The target was the YgjP-like metallopeptidase domain-containing protein from Dermacoccaceae, whose sequence carries the HExxH motif typical of zinc metallopeptidases. The binder was a 64-residue minibinder made of three helices. No binding was measured here: every structure, and every effect on binding, is a structure-prediction model's estimate, reasonable perhaps but untested.

Target sequence: MDKTPEVEIVRSAKRRSTLSASLVEGRVVVRVPAAISKSELDRMVPGLVRRVMAKQQRSGPSDEQLMERSLLLSRRYLDGRATPASVRWVGNQNRRWGSCTTTTGQIRLSDRLQKMPQYVIDYVLVHELTHLLHADHGPGFKAMTARYPQGEKAEAFLAGVSFGSGLPPIPLDDLPDEGMPPAAGHAPD

Starting binder sequence: MLEFLLALNKKLKGKSKKYQKIFIYFLEGFLEYAEEEGIKLTEENYEEFYNWFIDWYEEKNEEQ

Predicted starting complex, target first:
């Protein structure tokens, strides 16, 4: 099966400690320090190639697919008790991965999640769905979110994203805002 | 560059398999964001990157 793309290695004397990969006309170009050893190349390049190819091919779930996923997750992990009124991607939510307006049942996820692995998106969905049942992060909330088996992995992933952004980890354990504004990113004033 | 990679490997040696797996997920999250933002692990920040992981990981293990 010829799913493996052509890979070109470009050595650069200006690079000391970093590698990068990009897709150029159907080839993955990996730029590396000139001094990198062959063994380190062989170890690191396959992961970079997989990351570039996965990112190129992902479009991420639509709002409609997100709603369908939420209902499945509610049935699977929350006894079917959480039924949101709406679930959708938003582009101006930069301080939270997700939010839940419990009075209306509206769930919003930051579109920064949209191309992340599904287990990360699912984790945030389960967290926000659980707020429809438990307003605070007490024992009931924690017991329900613990039913999602990949939560620790998803939390680690999101913590790594936060370091890359230069921001503190965005907490999912904060209490939901009562009447929380749906668009918390860029206010005109 | 090679010292940066070896230093990260040395920090993971002797750690449990769970610890090492969680670090890999943390690293994947960083890489997911950092390439598009032009942020790189460097000799100047890789200690900070690892210390950020330690702080986060220890906080998680202090929870019940």
């Amino acid at each position: 099966m010829d799913k493996t793309p052509e890979v070109e290695i470009v050595r650069s004397a200006k690079r000391r400690s970093t590698l990068s990969a990009s897709l150029v006309e159907g080839r993955v170009v990996v730029r590396v320090p000139a001094a990198i050893s062959k063994s380190e190349l062989d170890r690191m390049v396959p992961g970079l190639v997989r990351r570039v190819m996965a990112k190129q091919q992902r479009s991420g779930p639509s709002d409609e697919q997100l709603m369908e996923r939420s209902l499945l997750l509610s049935r699977r992990y929350l006894d079917g008790r959480a039924t949101p009124a709406s679930v959708r991607w938003v582009g101006n939510q930069n301080r939270r991965w997700g939010s839940c307006t419990t009075t209306t049942g509206q769930i919003r996820l930051s579109d920064r999640l949209q191309k992340m692995p599904q287990y990360v998106i699912d984790y945030v969905l389960v967290h926000e769905l659980t707020h429809l049942l438990h307003a605070d992060h007490g024992p009931g909330f924690k017991a329900m979110t613990a039913r999602y088996p990949q939560g620790e992995k998803a939390e680690a992933f999101l913590a790594g994203v936060s370091f890359g952004s230069g921001l503190p980890p965005i907490p999912l354990d904060d209490l939901p805002d009562e009447g929380m504004p749906p668009a918390a990113g860029h206010a005109p004033d | 560059m090679l010292e940066f990679l070896l230093a990260l490997n040395k920090k993971l040696k002797g750690k449990s398999k769970k610890y090492q797996k969680i670090f890999i997920y943390f690293l994947e999250g960083f890489l997911e964001y950092a390439e598009e933002e032009g942020i790189k692990l460097t000799e100047e920040n890789y200690e900070e990157f690892y210390n950020w992981f330690i702080d986060w990981y220890e906080e998680k293990n202090e929870e019940q």

The site lay mostly on target helices. Its center was a greasy, small-residue stretch running through Ala156, Phe157, Ala159, Gly160, Val161, Phe163 and Gly164. Acidic Glu152 and Glu155 sat at one end, and basic Lys55, Arg58 and Lys115 lay to the side. In the starting model, binder helix 2 covered most of this surface. Phe26 rested on Ala156, Ala159 and Gly160, Phe30 on Gly160, Phe163 and Gly164, and Tyr33 on Val161, Gly164 and Ser165. Helix 3 added Phe49, Trp52 and Trp56, while Lys18 and Lys60 paired with the target's acids. Each mutant below is compared with the parent sequence, meaning the best design up to that point.

## Mutant 1: F30L

With F30L, the hold of the binder on the target was predicted to loosen. Residue 30 sits on helix 2. In the parent sequence its phenyl ring touched target residues Gly160, Phe163 and Gly164; the leucine kept the first two and lost Gly164. The pose also shifted, and Leu31 and Ile39 of the binder gave up contacts with Arg51 and Gly164. The smaller, non-aromatic side chain probably covered this greasy patch less well. The parent sequence was kept.

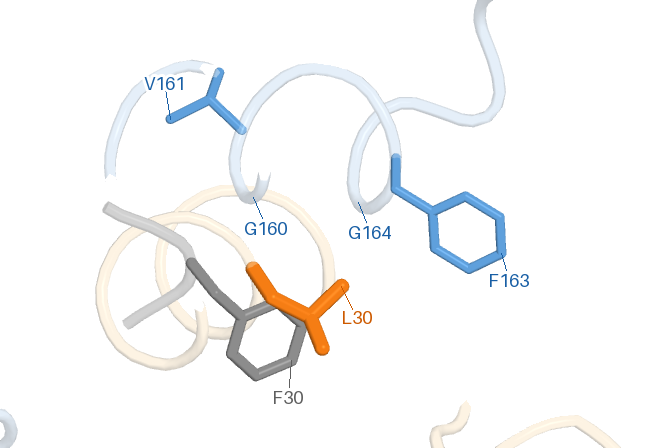
Close-up of F30L near target residues Gly160, Val161, Phe163 and Gly164, with the old side chain in gray, the new one in orange and the target in blue. Only one of the repeated predictions is pictured each time, with dashes for its possible hydrogen bonds; the text follows the consensus of the predictions, so the two can differ.

## Mutant 2: I22H and Y25W

Two mutations were made on helix 2 of the binder, I22H and Y25W, and the predicted outcome for binding was essentially no change. His22 stayed against the target's Glu152, as Ile22 had. Trp25 exchanged the tyrosine's contact with Tyr119 for contacts with Glu152 and Ala156, and kept Lys153. Meanwhile the Lys18 salt bridge with Glu152 disappeared and Phe26 lost Ala156. Gains and losses may have offset each other, but the pair does not show what either mutation did alone. Neither was carried forward.

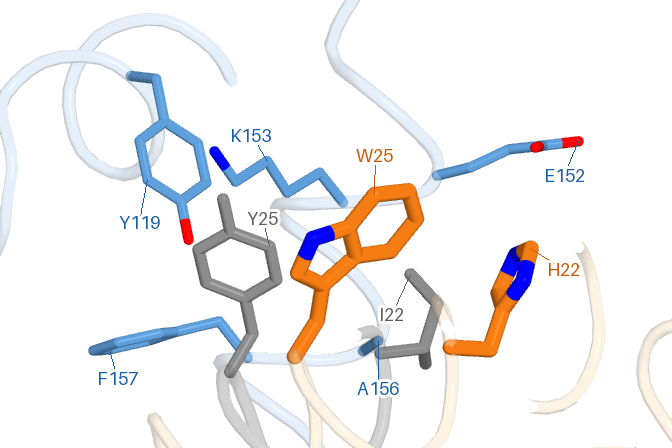
Close-up of Y25W and I22H with target residues Tyr119, Glu152, Lys153, Ala156 and Phe157.

## Mutant 3: M1Q and F30L

For the double mutant M1Q, F30L, predicted affinity for the target worsened. Residue 1, at the binder's loose N-terminus, made only marginal contact with the target before and after the change. Leu30 kept Phe163 but lost Gly160 and Gly164, and Glu32, Ile39 and Glu48 each lost a contact as the pose shifted. The decline matched that of F30L alone in direction, so the thinner cover at position 30 is a plausible cause, though a contribution from Gln1 cannot be excluded. The parent sequence stood.

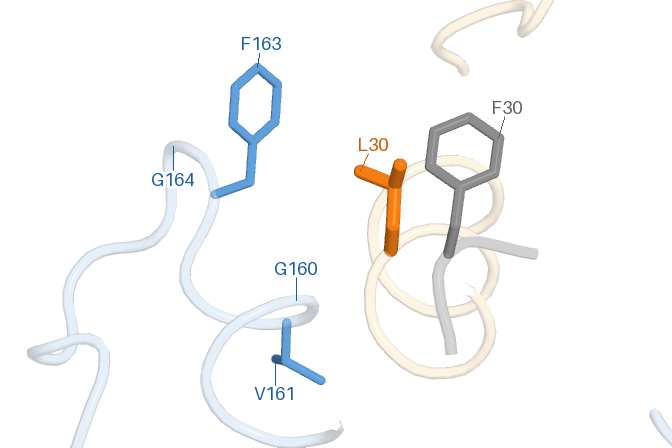
Close-up of F30L, from the double mutant with M1Q, beside target residues Gly160, Val161, Phe163 and Gly164.

## Mutant 4: L31H and E32Q

The mutant carrying L31H and E32Q came out flat in predicted affinity. Both residues lie on helix 2. Leu31 had touched Arg51 of the target and bonded to it through its own backbone; His31 kept only a glancing contact. Glu32 had formed a salt bridge with Arg58, a backbone hydrogen bond to Lys55 and a contact with Phe157, of which Gln32 retained only Phe157. Losing so much polar contact without a predicted penalty suggests that these bonds contributed little overall. The parent sequence was unchanged.

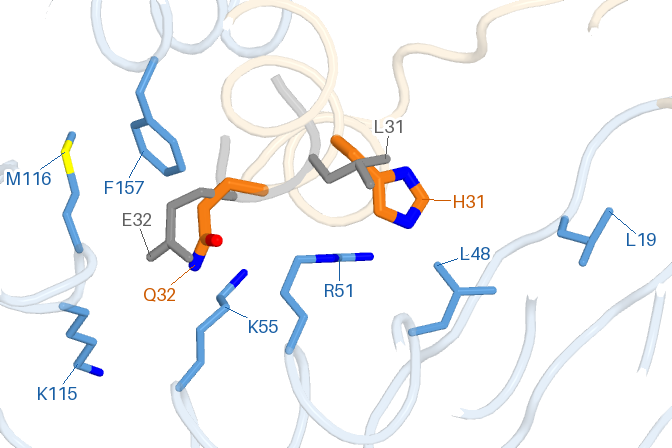
Close-up of E32Q and L31H with target residues Leu19, Leu48, Arg51, Lys55, Lys115, Met116 and Phe157.

## Mutant 5: F26A

In the F26A variant, recognition of the target was predicted to be better. Phe26, in the middle of helix 2, had covered Ala156, Ala159 and Gly160; Ala26 touched only Ala156. Trp52 on helix 3 took up the contacts with Ala159 and Gly160, and Glu35 reached Lys55, although Leu31, Ile39 and Glu48 each lost a contact. A small side chain here probably made room for the tryptophan on this part of the target. As the only mutation made, F26A can take the credit for the predicted gain, and it joined the parent sequence.

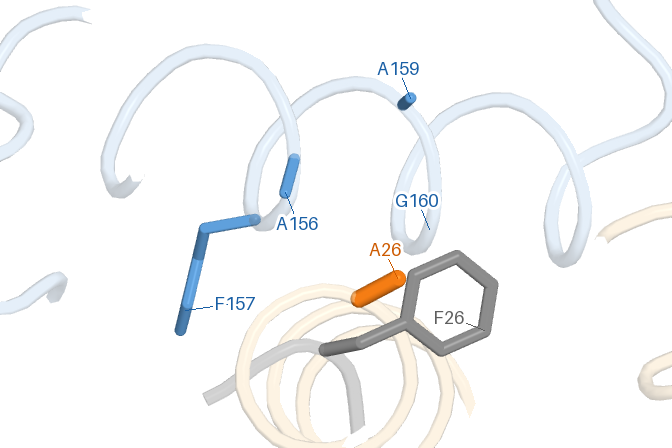
Close-up of F26A with target residues Ala156, Phe157, Ala159 and Gly160.

## Mutant 6: E28N and E43Q

With E28N and E43Q, the binder was predicted to hold the target about as firmly as before. Asn28, on helix 2, still lay against Phe157, as Glu28 had. Residue 43, on helix 3, had no steady target contact in the current parent sequence and gained none. Two charge contacts elsewhere vanished, Glu35 with Lys55 and Lys60 with Glu155, without a predicted cost. Contact with Phe157 evidently did not require a charge at position 28. Neither mutation was kept.

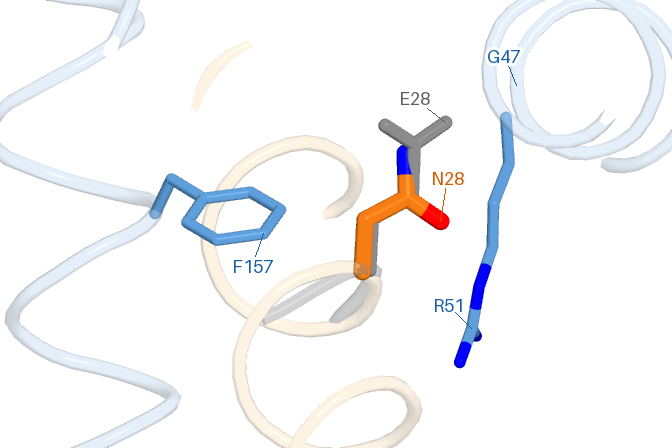
Close-up of E28N, with the old binder laid onto the new pose, near target residues Gly47, Arg51 and Phe157.

## Mutant 7: I22V and F49D

With I22V and F49D, the hold of the binder on the target was predicted to loosen greatly. In the parent sequence, Ile22 on helix 2 rested against Glu152 and Phe49 on helix 3 against Phe163. In the mutant, the model could not place either new side chain reliably. Valine is a mild change from isoleucine, whereas aspartate puts a negative charge where an aromatic ring had met another, so F49D is the likelier culprit, though the pair leaves this unproven. The parent sequence remained in place.

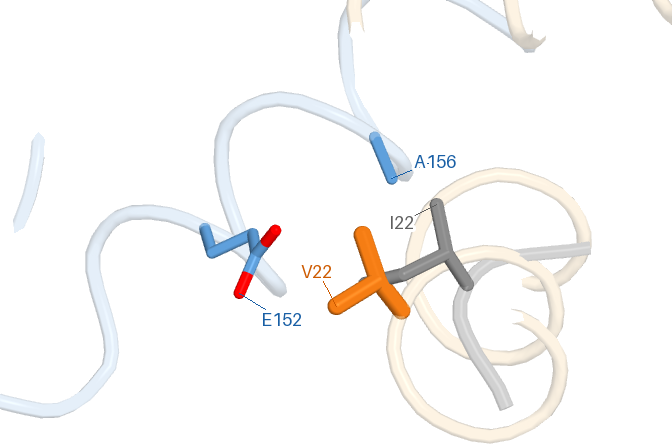
Close-up of I22V, with the variant laid onto the earlier design's pose, near target residues Glu152 and Ala156.

## Mutant 8: Y25W and F30L

Two mutations were made on helix 2, Y25W and F30L, and the predicted outcome for binding was an improvement. Trp25 touched Glu152 and Lys153, where Tyr25 had touched Tyr119 and Lys153. Leu30 kept Phe163 but released Gly160 and Gly164, and Trp52 also lost Gly160. The contact list therefore does not explain the gain. F30L had been unfavorable when residue 26 was still phenylalanine, so its effect may depend on its neighbors; the pair does not separate its share from that of Trp25. Both mutations entered the parent sequence.

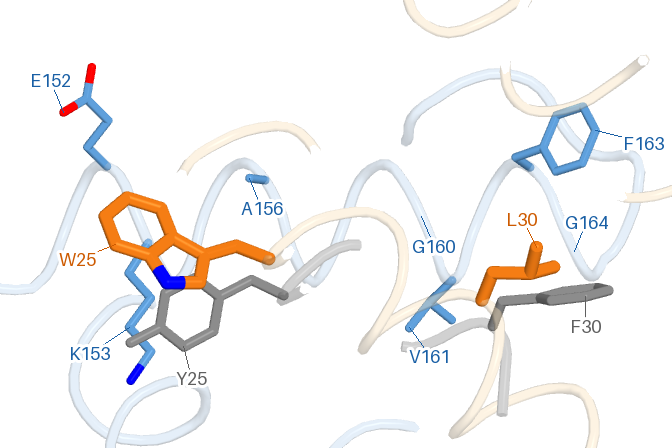
Close-up of Y25W and F30L with target residues Glu152, Lys153, Ala156, Gly160, Val161, Phe163 and Gly164.

## Mutant 9: K17E

For K17E, predicted affinity was about maintained. Residue 17 lies near the start of helix 2 and had no steady contact with the target, either as lysine or as glutamate. The pose shifted somewhat, but even a full reversal of charge made little predicted difference, as might be expected for a side chain away from the interface. The parent sequence retained Lys17.

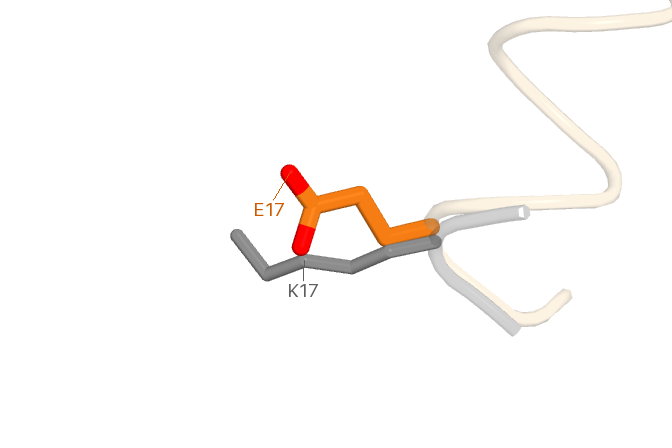
Close-up of K17E, where no target residue is close enough to be drawn.

## Mutant 10: A26V and Y33L

The mutant with A26V and Y33L was flagged sharply down in predicted affinity. Val26 still touched Ala156, and Leu33 still reached Val161, Gly164 and Ser165, the same residues Tyr33 had covered. Trp25 even gained Ala156. The contacts thus give no account of the loss. Extra bulk at position 26, where alanine had been favorable, is one possible reason, but the loss of the tyrosine could matter as much. Both mutations were dropped.

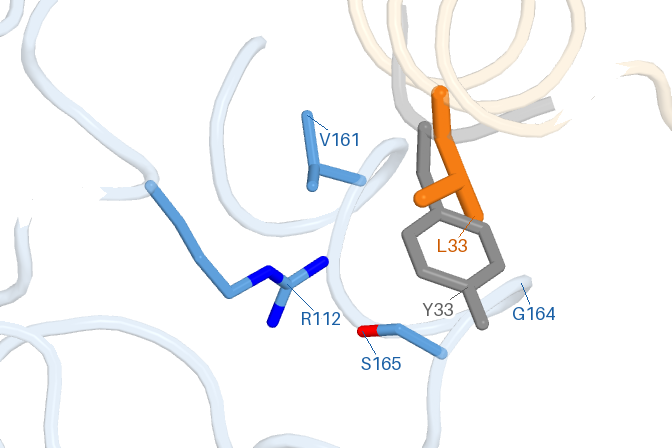
Close-up of Y33L with target residues Arg112, Val161, Gly164 and Ser165.

## Mutant 11: K18D and G29L

In the K18D, G29L variant, recognition of the target was predicted to be much poorer. Lys18 had formed a salt bridge with Glu152, and Gly29 had lain close to Phe157, Gly160 and Val161 with only slight contact. Neither replacement was placed with confidence. Asp18 would bring a negative charge toward the target's own acid, a likely source of repulsion, but the added bulk of Leu29 was not tested separately. The parent sequence kept Lys18 and Gly29.

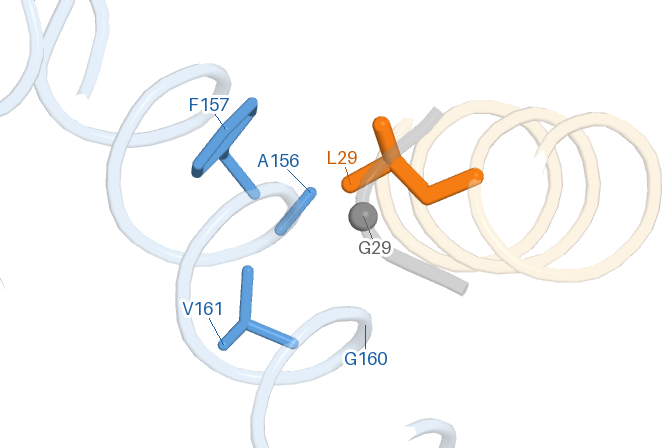
Close-up of G29L with target residues Ala156, Phe157, Gly160 and Val161.

## Mutant 12: I22R and L30F

With I22R and L30F, the binder was predicted to hold the target far less firmly. On paper the contacts grew: Arg22 added a salt bridge to its contact with Glu152, and Phe30 touched Gly160 as well as Phe163. The binder, however, settled into a different pose. Extra local contacts evidently did not compensate, and nothing in the contacts themselves explains why. The parent sequence kept Ile22 and Leu30.

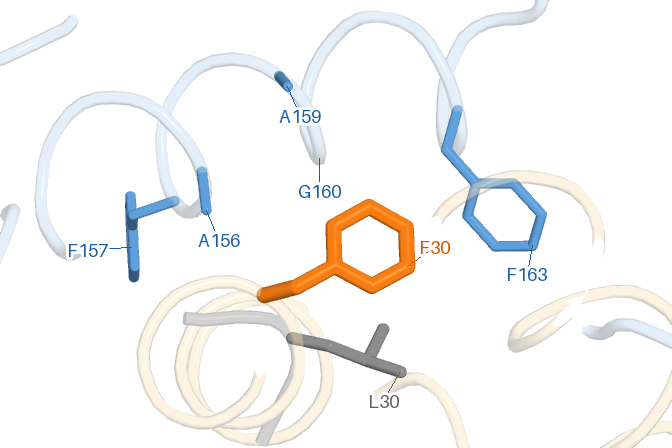
Close-up of L30F, with the old binder laid onto the new pose, near target residues Ala156, Phe157, Ala159, Gly160 and Phe163.

## Mutant 13: Y57F

With Y57F, the hold of the binder on the target was predicted to be about unchanged. Residue 57 is on helix 3 and had no steady target contact before or after the mutation. Removing its hydroxyl group shifted the pose without a clear predicted effect, which fits a residue outside the interface. Tyr57 stayed in the parent sequence.

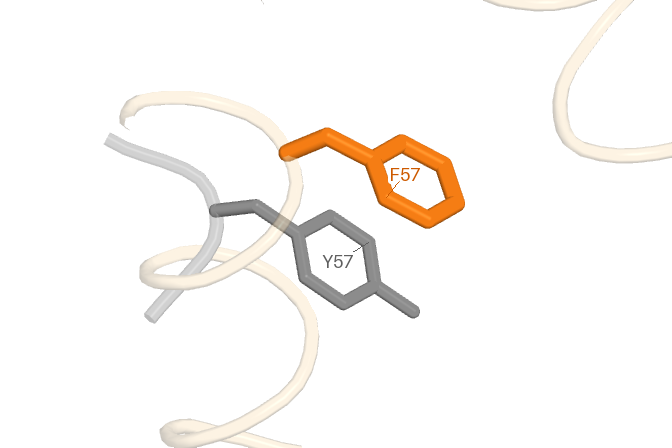
Close-up of Y57F, where no target residue is close enough to be drawn.

## Mutant 14: W25Q and F49H

Two mutations were made, W25Q on helix 2 and F49H on helix 3, and the predicted outcome for binding was a steep decline. Trp25 had covered Glu152 and Lys153, and Phe49 had covered Phe163. Neither Gln25 nor His49 was placed reliably. Both changes replaced a large greasy ring with a more polar side chain, which probably weakened the cover at two points, though their shares cannot be divided. The parent sequence was retained.

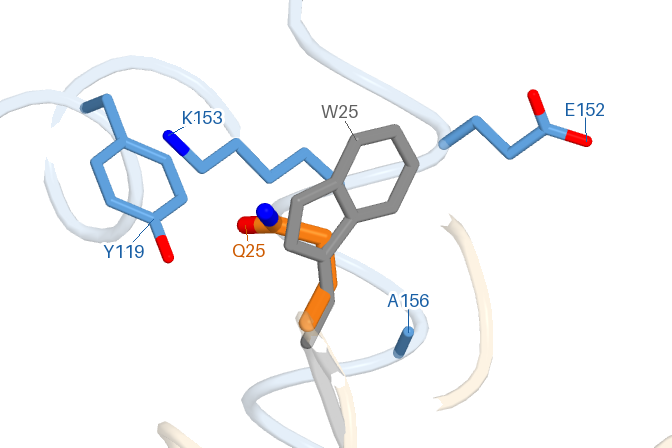
Close-up of W25Q, with the variant laid onto the earlier design's pose, near target residues Tyr119, Glu152, Lys153 and Ala156.

## Mutant 15: L12I and E32S

For the double mutant L12I, E32S, predicted affinity for the target improved. Residue 12, on helix 1, had no steady target contact in either form. Glu32 had paired with Lys55 and touched Phe157; Ser32 gave up the salt bridge but kept Phe157. The pose shifted, and Asn45 on helix 3 gained Leu167. Position 32 seems not to need its charge, but the source of the gain remains open between the two mutations. Both were carried forward.

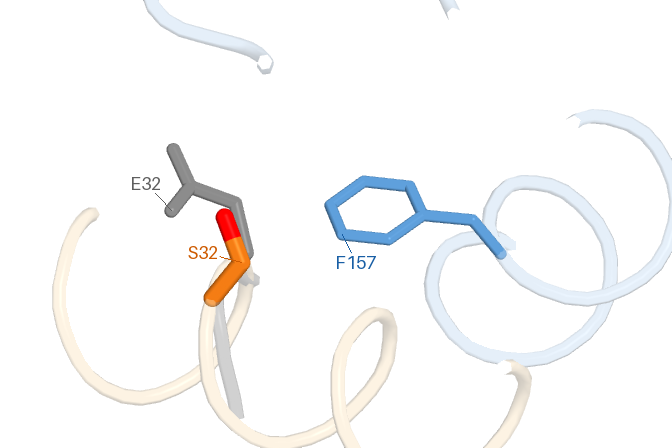
Close-up of E32S, with the old binder laid onto the new pose, near target residue Phe157.

## The final design

The last mutant was the best design overall. It combined L12I, Y25W, F26A, F30L and E32S, and was predicted to bind far better than the starting binder.

Final binder sequence: MLEFLLALNKKIKGKSKKYQKIFIWALEGLLSYAEEEGIKLTEENYEEFYNWFIDWYEEKNEEQ

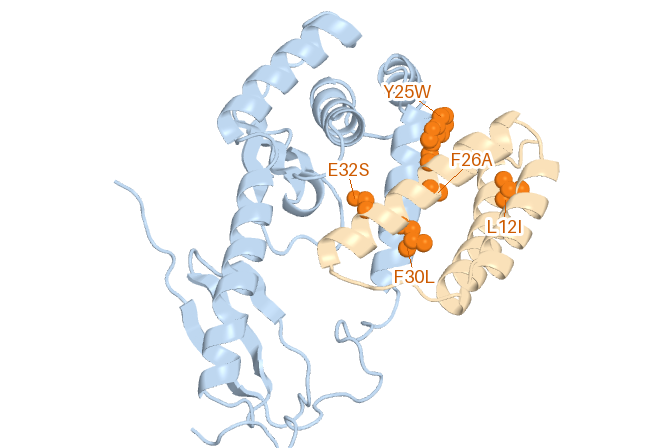
The whole final complex, with the target in pale blue, the binder in pale orange and the side chains that differ from the start as orange spheres.

## What this target wants from a binder

The predictions favored a binder whose helix 2 lies along the greasy target stretch from Ala156 to Ser165, with helix 3 beside it. The clearest lesson is at position 26, where alanine, tested alone, was favored over phenylalanine; valine appeared only in a much poorer pair. Around it, the final model used broad aromatic side chains: Trp25 on Glu152 and Lys153, Tyr33 on Val161, Gly164 and Ser165, Phe49 on Phe163, and Trp52 and Trp56 over the alanines. Polar replacements at 25 and 49 occurred only in double mutants that fared far worse, so keeping these rings is the safer choice.

Position 30 depended on context. Leucine was unfavorable in the starting design but part of a favorable pair once Ala26 was present. At the acidic end, Lys18 and Lys60 suited Glu152 and Glu155, and an acid at position 18 is best avoided. Position 32 tolerated the loss of its charge, and serine there belonged to a favorable pair. Positions 17 and 57, away from the target, offered little to gain. More contacts did not reliably mean better predicted binding, so a new side chain is best judged by whether the whole pose survives it.